# Minibinder against a Sphingobacteriaceae helix-turn-helix protein

The starting design was a helical minibinder of 88 residues, directed at a helix-turn-helix domain-containing protein from Sphingobacteriaceae.

Starting binder: SMIALLIAILDRRYRRLEARASRVRRRIVAAERRPQTPRNRRRLLRLEQRHDLIESPEVDVEDVLGILLGGGPGIAGRARYRAWRAAQ

Target, possibly one domain of the full protein: MSVEIITKEDLMQFKSKLLTEISKLIKPSEHQGSRQWLKSAEVRKLLNISPGTLQNLRINGTLRYTKIGGTMYYKSSDINSLLEGGNHA

Computed backbone of the complex, before any changes:
Amino acid sequence: MSVEIITKEDLMQFKSKLLTEISKLIKPSEHQGSRQWLKSAEVRKLLNISPGTLQNLRINGTLRYTKIGGTMYYKSSDINSLLEGGNHA
Amino acid sequence: SMIALLIAILDRRYRRLEARASRVRRRIVAAERRPQTPRNRRRLLRLEQRHDLIESPEVDVEDVLGILLGGGPGIAGRARYRAWRAAQ
């Protein structure tokens, strides 16, 4: 027989986790699903990369993009896929 | 008020960035209509890189404007800023 004891520290960890998850919901524009299109500046913030690095990703085909009126747009799902692919061990 | 002054300053900065980005985009479109020689390809890459550099502060200023006007970042903030701008 095991007795589960909830410490004050456990409650603070739960509170912190809950606030983090709520914060994600309050900032939906950065975490919207595959329907969101992002500009180059937004992609660079998400990936924390330089303009030159993003350009290389476009040129070598690693990251798909669409031009509309001279502005480049990227699907958020493609960004997420790139981040997941970068987790190879 | 302090916030109204900050919005006016950031609006002026945004409009300057918008104008610079637009000029670079026109150069990109014009270059895309020319034969794609190695020289023209290098010119296009440099123009695209310049546009990316202008777009970064442009997006940042637009996000701050949206937040200051109560719309938050992203699409909602852009709509709030456009409405504010039209009323000026």

All structures and effects on binding described here were computed, not measured in a laboratory.

The binder's helix 2 supplied most of the interface, pairing acidic side chains with target Lys45, Arg58 and Lys67 and laying leucines against target Pro51, Gln55 and Ile59. Helix 1 met target Lys67 and the loop at Gly70, while helix 3 reached target Glu42. Each round changed the best binder so far, called the incumbent.

## Helices 1 and 2 at target Lys67, Gly70 and Pro51

Round 1 changed Glu32 to Asp, shortening a helix 1 side chain that formed a salt bridge with target Lys67. The variant was predicted to associate more readily than the starting design and became the incumbent. Asp32 kept the bridge, perhaps with less flexibility to lose on binding.

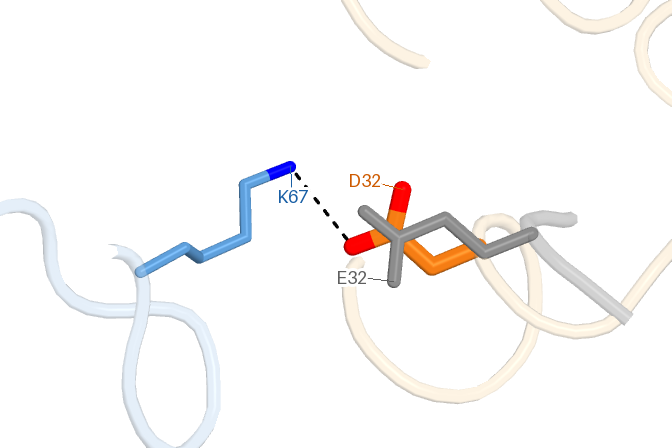
Glu32 to Asp beside target Lys67, with the old side chain gray, the new one orange and target residues blue. The close-ups each come from a single predicted structure, whose polar contacts are dashed; the discussion ignores those that don't recur across predictions.

Round 2 changed Leu53 to Tyr, where helix 2 rested against target Pro51. In the prediction it outperformed the incumbent, and it was kept. Tyr53 lay against the same proline, and its longer reach may have made that contact easier to maintain.

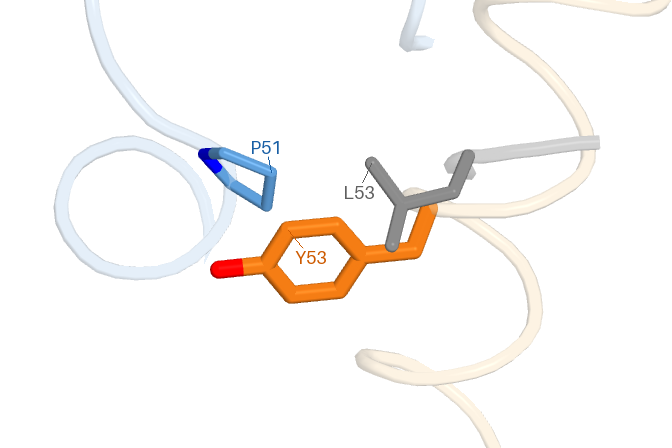
Leu53 to Tyr beside target Pro51.

Round 3 changed Ile28 to Leu, at a helix 1 contact with target Gly70. This was a large setback for predicted binding and was dropped. No reliable bound arrangement emerged. Glycine lets a partner come close to the backbone, so even moving a side-chain branch may have spoiled the fit.

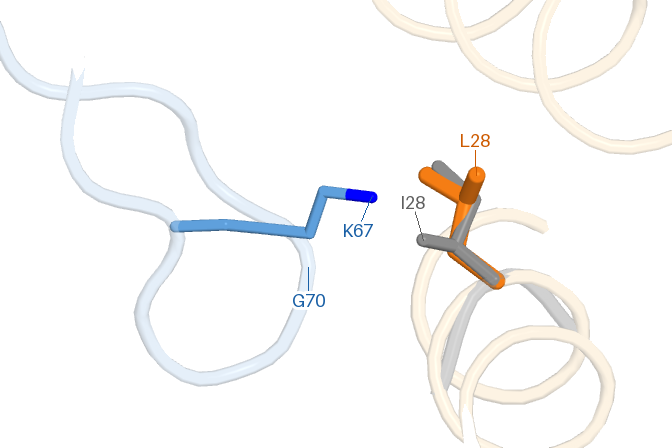
Ile28 to Leu, overlaid on the earlier pose, with target Lys67 and Gly70.

Round 4 combined Arg25 to Trp, Val29 to Leu and Asp52 to Glu. Arg25 and Val29 had touched target Gly70 and Gly69, respectively. Asp52 had hydrogen-bonded to target Ser40, made a backbone hydrogen bond with target Arg44 and paired with target Arg58. The modelled hold on the target loosened greatly, and the set was discarded. The binder could not be placed with confidence. All three replacements were larger, which suggested crowding, but none could be blamed individually.

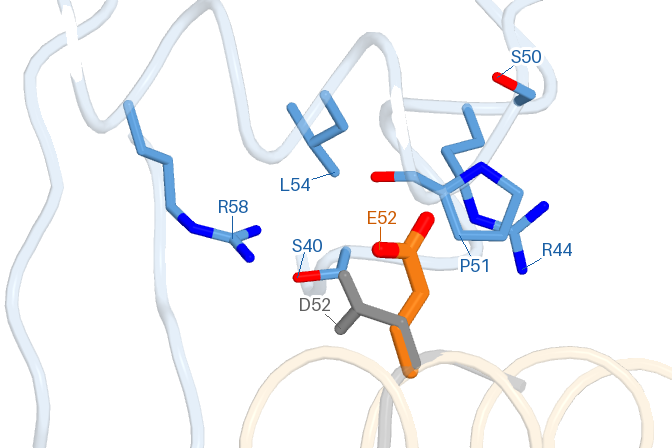
Asp52 to Glu, overlaid on the earlier pose, among target residues including Ser40, Arg44 and Arg58.

Round 5 changed Gln49 to Leu and Tyr53 back to Leu. Gln49 had only grazed target Gly52 and Gln55, while Tyr53 had rested on target Pro51. The pair made for a better predicted binder and was carried forward. Leu49 settled against target Pro51 and Gln55, and Leu53 hardly reached the proline. Only Leu49 distinguished this design from the already surpassed round 1 design, which pointed to a benefit from nonpolar packing on this target helix.

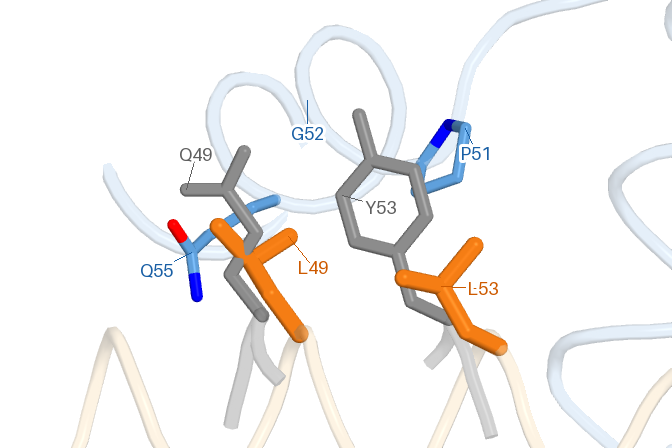
Gln49 to Leu and Tyr53 to Leu, with target Pro51, Gly52 and Gln55.

## The end of helix 3 and the length of helix 2

Round 6 changed Trp84 to Arg, at a helix 3 position with no consistent target contact. The variant was predicted to associate less readily and was set aside. Arg84 found no regular partner either, but the binder shifted, pressing Asp32 against target Lys67 and Leu53 against target Pro51. These added contacts did not explain the loss.

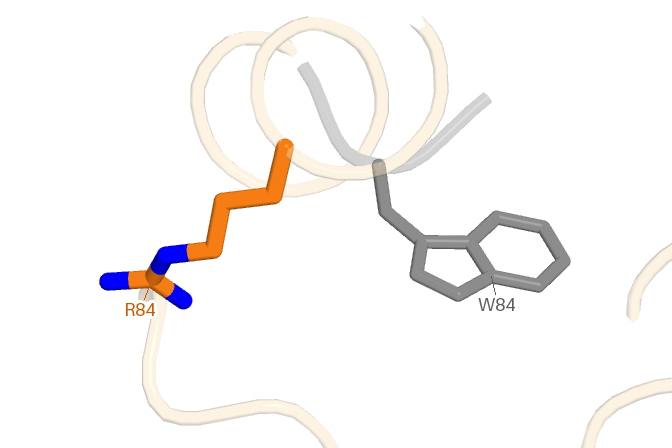
Trp84 to Arg, with the old binder overlaid on the new pose and no target residue near enough to draw.

Round 7 changed Glu55 to Trp in helix 2. The glutamate had lain against target Lys39 and hydrogen-bonded to the backbone of target Ser40 and Ala41. In the prediction the variant fell far short of the incumbent, which stayed. Its placement on the target was uncertain. A carboxylate suits the exposed backbone amides at the start of a helix, and a bulky indole probably could not take over that role.

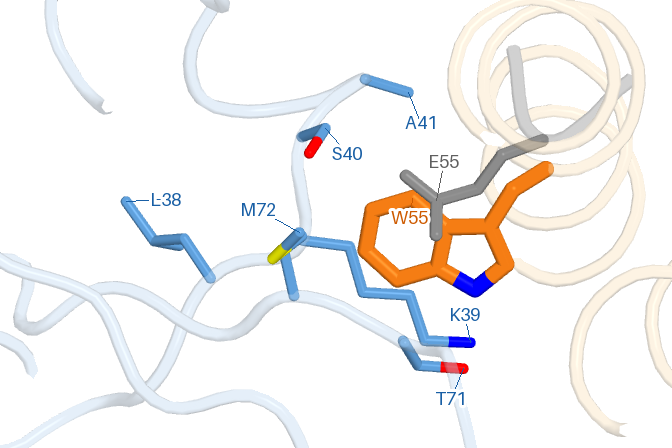
Glu55 to Trp, overlaid on the earlier pose, near target residues including Lys39, Ser40 and Ala41.

Round 8 combined Ile28 to Ser, Leu45 to Gln and Glu48 to Ile. Ile28 had touched target Gly70. Leu45 had lain against target Gln55 and Ile59, with a backbone hydrogen bond to the former, and Glu48 had bridged to target Lys67 while touching target Met72. The set was a severe setback for computed binding and was rejected. No dependable complex emerged. Lost nonpolar packing and a lost charge pair were both plausible causes.

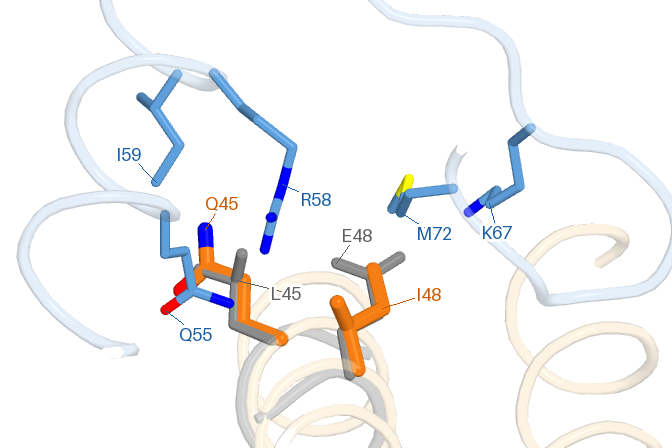
Glu48 to Ile and Leu45 to Gln, overlaid on the earlier pose, with target Gln55, Arg58, Ile59, Lys67 and Met72.

Round 9 combined Leu53 to Tyr, Val59 to Ala and Arg85 to Ala. Leu53 had skimmed target Pro51, Val59 had rested on target Ala41, and Arg85 had no lasting target partner. The predicted hold tightened, and all three changes were kept. Tyr53 restored packing against target Pro51, Ala59 scarcely met target Ala41, and Ala85 stayed out of regular contact. Binder Asp52 also left target Arg44, gaining a hydrogen bond to target Ser40 and a salt bridge to target Arg58. The result agreed with round 2, although no single change could take the credit.

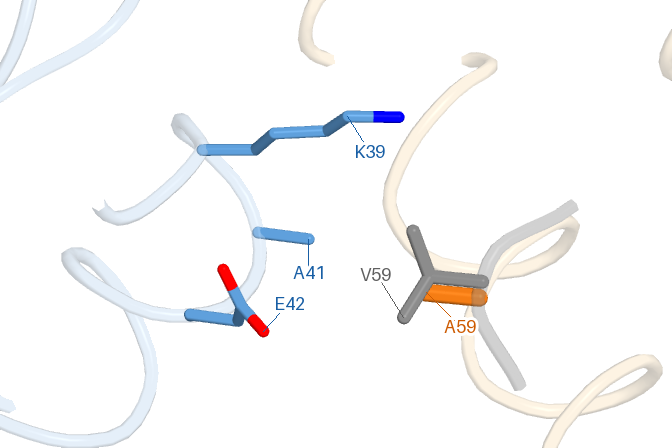
Val59 to Ala, with target Lys39, Ala41 and Glu42.

## Helix 3 near target Arg35, and the face of helices 1 and 2

Round 10 changed Ile75 to Glu, where helix 3 brushed target Glu30 and Arg35. Predicted binding was essentially unchanged, so the incumbent stayed. Glu75 made no persistent contact, suggesting that it was poorly placed to pair with the arginine.

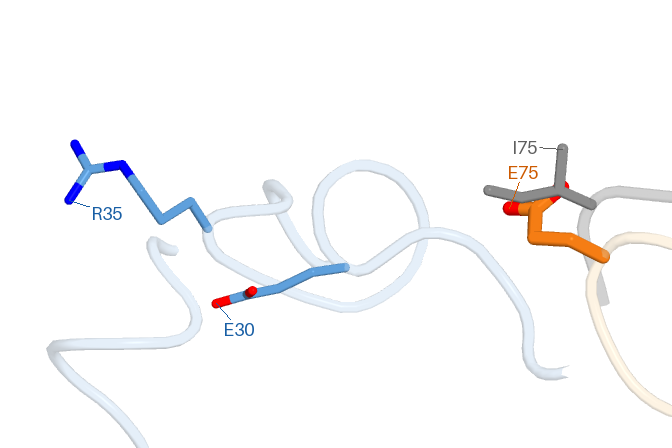
Ile75 to Glu, with target Glu30 and Arg35.

Round 11 combined Leu49 to Thr, His51 to Leu and Tyr53 to Glu. Leu49 had touched target Pro51 and Gln55, Tyr53 had shared that proline, and binder His51 had grazed target Gly70 and Thr71. The variant was predicted to associate far less readily and was dropped. It had no well-defined position on the target. Thinner nonpolar cover over the proline was one possible cause, but this round could not separate the changes.

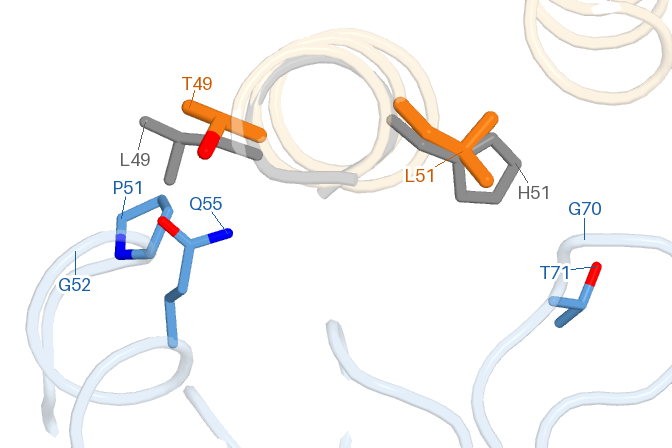
Leu49 to Thr and His51 to Leu, overlaid on the earlier pose, with target Pro51, Gly52, Gln55, Gly70 and Thr71.

Round 12 changed Arg25 to Leu, where helix 1 lay against target Gly70. It greatly underperformed the incumbent in the prediction and was not kept. No trustworthy pose was found. Arginine's reach or polar tip may have mattered beside this loop, which would also fit round 4, where tryptophan replaced it.

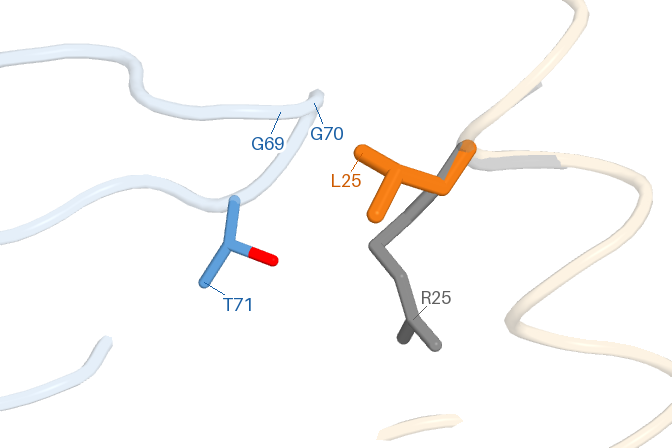
Arg25 to Leu, overlaid on the earlier pose, with target Gly69, Gly70 and Thr71.

Round 13 changed Ala76 to Arg, at a helix 3 site without a regular target partner. The change was about neutral for predicted binding and was not adopted. Even the long arginine formed no lasting contact, so the site probably lay outside the interface.

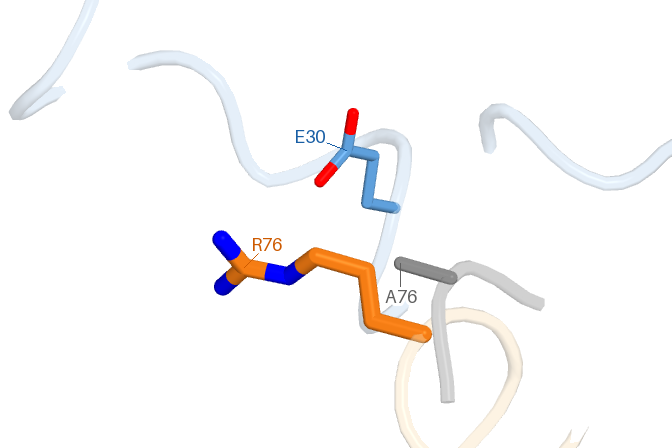
Ala76 to Arg, with target Glu30.

Round 14 combined Leu49 to Phe, Glu55 to Asp and Arg78 to Ala. Leu49 had rested on target Pro51 and Gln55, Glu55 had lain against target Lys39 and Ala41, and Arg78 had sat near the like charge of target Arg35. The modelled hold loosened sharply, and the incumbent stayed.

Phe49 touched target Pro51 and Gly52, while binder Tyr53 lost the proline. Asp55 touched target Ala41 and hydrogen-bonded to its backbone, and Ala78 had no stable contact. The phenyl ring may have displaced the tyrosine, though the shorter acid or the missing arginine could also have contributed.

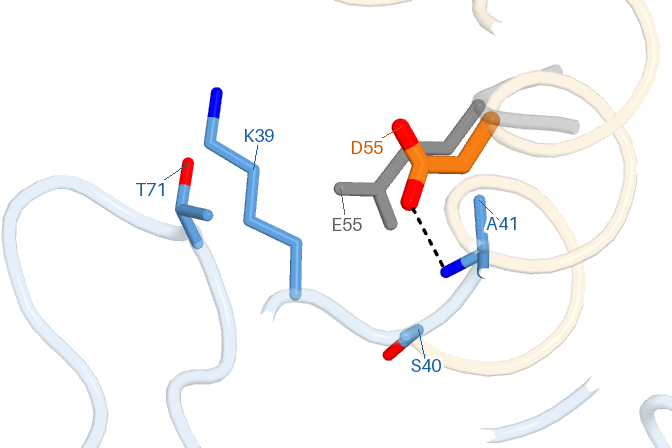
Glu55 to Asp, with target Lys39, Ser40, Ala41 and Thr71.

## Binder positions 53, 75 and 76

Round 15 changed Ile75 to Val, trimming the side chain that skimmed target Glu30 and Arg35. This made for much the same binder in the prediction, and isoleucine was retained. Val75 had no consistent contact, implying that the original light touch contributed little.

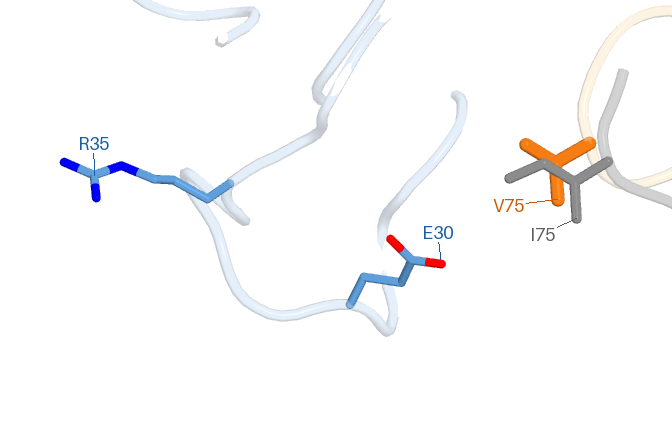
Ile75 to Val, with target Glu30 and Arg35.

Round 16 changed Tyr53 to Glu at the contact with target Pro51. The variant was predicted to associate about as readily as the incumbent, which stayed. Glu53 still lay against the proline, presumably through its methylene groups, so an aromatic ring appeared unnecessary. The loss in round 11 therefore more likely involved Thr49, Leu51 or the combination of changes.

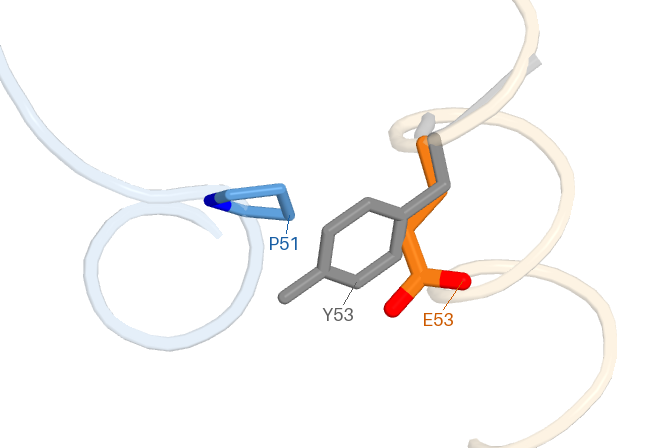
Tyr53 to Glu beside target Pro51.

Round 17 changed Ile75 to Tyr, enlarging the side chain that grazed target Glu30 and Arg35. It roughly matched the incumbent in predicted binding and was not kept. Tyr75 did rest against target Arg35, but this peripheral contact apparently added little.

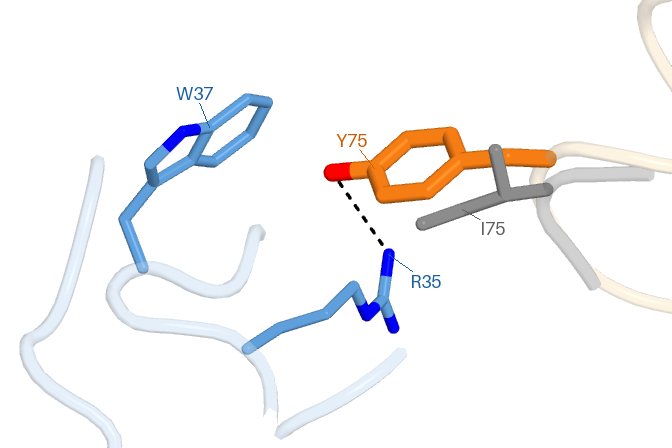
Ile75 to Tyr near target Arg35 and Trp37, with the old binder overlaid on the new pose.

Round 18 changed Ile75 to Gln, putting an uncharged polar group at the same faint contact with target Glu30 and Arg35. The computed effect on binding was about neutral, and isoleucine stayed. Gln75 held no regular contact, consistent with a tolerant site at the interface's edge.

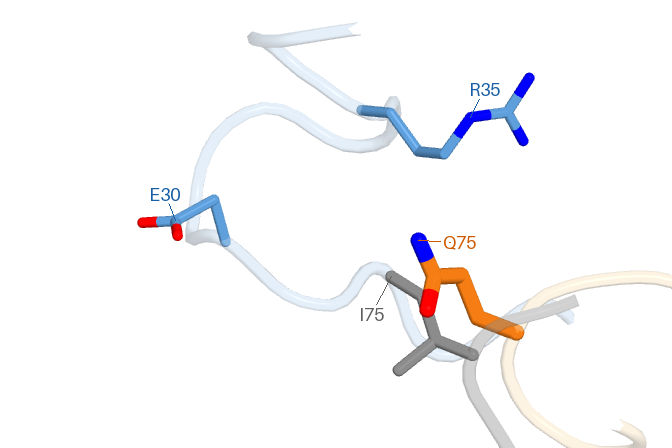
Ile75 to Gln, with target Glu30 and Arg35.

Round 19 changed Ala76 to Met, where alanine had no lasting contact with the target. The predicted hold was essentially unchanged, and alanine was retained. Like arginine before it, methionine found no stable partner, probably because the site was too remote.

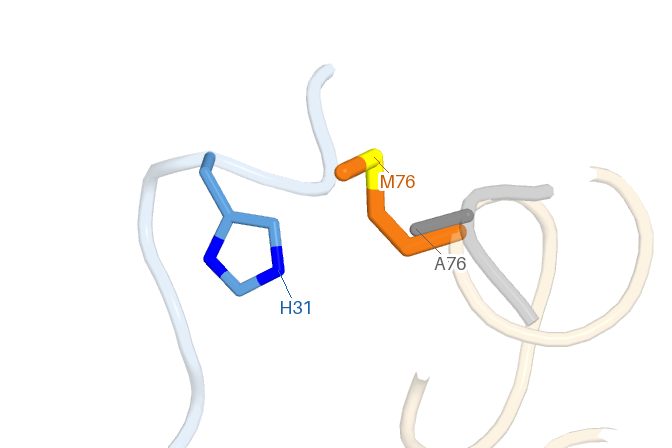
Ala76 to Met near target His31, with the old binder overlaid on the new pose.

## The whole interface

The best design overall came from round 9. It carried Glu32 to Asp, Gln49 to Leu, Leu53 to Tyr, Val59 to Ala and Arg85 to Ala. It was predicted to bind far better than the start, and its interface was modelled with confidence.

Best design: SMIALLIAILDRRYRRLEARASRVRRRIVAADRRPQTPRNRRRLLRLELRHDYIESPEADVEDVLGILLGGGPGIAGRARYRAWAAAQ

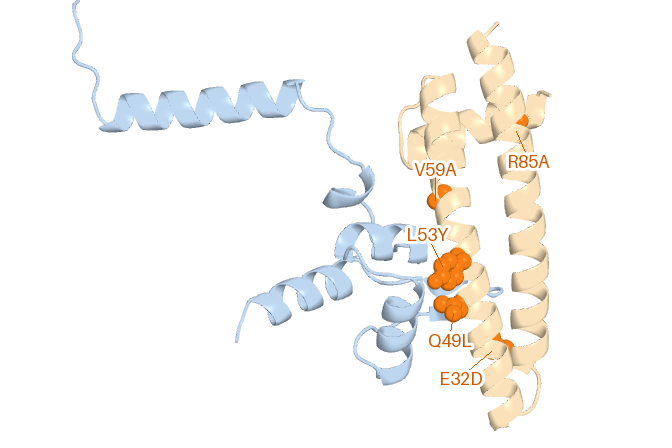
The final complex, with the target pale blue, the binder pale orange and side chains that differ from the start as orange spheres.

On binder helix 1, the predictions favored the short acid Asp32 at target Lys67, with long, charged Arg25 and beta-branched Ile28 against target Gly70. On helix 2, they favored nonpolar Leu49 against target Pro51 and Gln55, and Glu55 beside target Lys39 and Ala41. Position 53 suited a side chain that reached the proline: tyrosine beat leucine, and glutamate later did about as well as tyrosine.

The best design also retained Leu45 against target Gln55 and Ile59, and the acids Glu48, Asp52 and Asp60 opposite target Lys67, Arg58 and Lys45, respectively. None of these binder residues was tested alone.

The predictions were indifferent to the changes tried at binder positions 75 and 76. They disfavored leucine at 25 or 28, tryptophan at 55 and, less strongly, arginine in place of Trp84, despite that position's lack of regular target contact.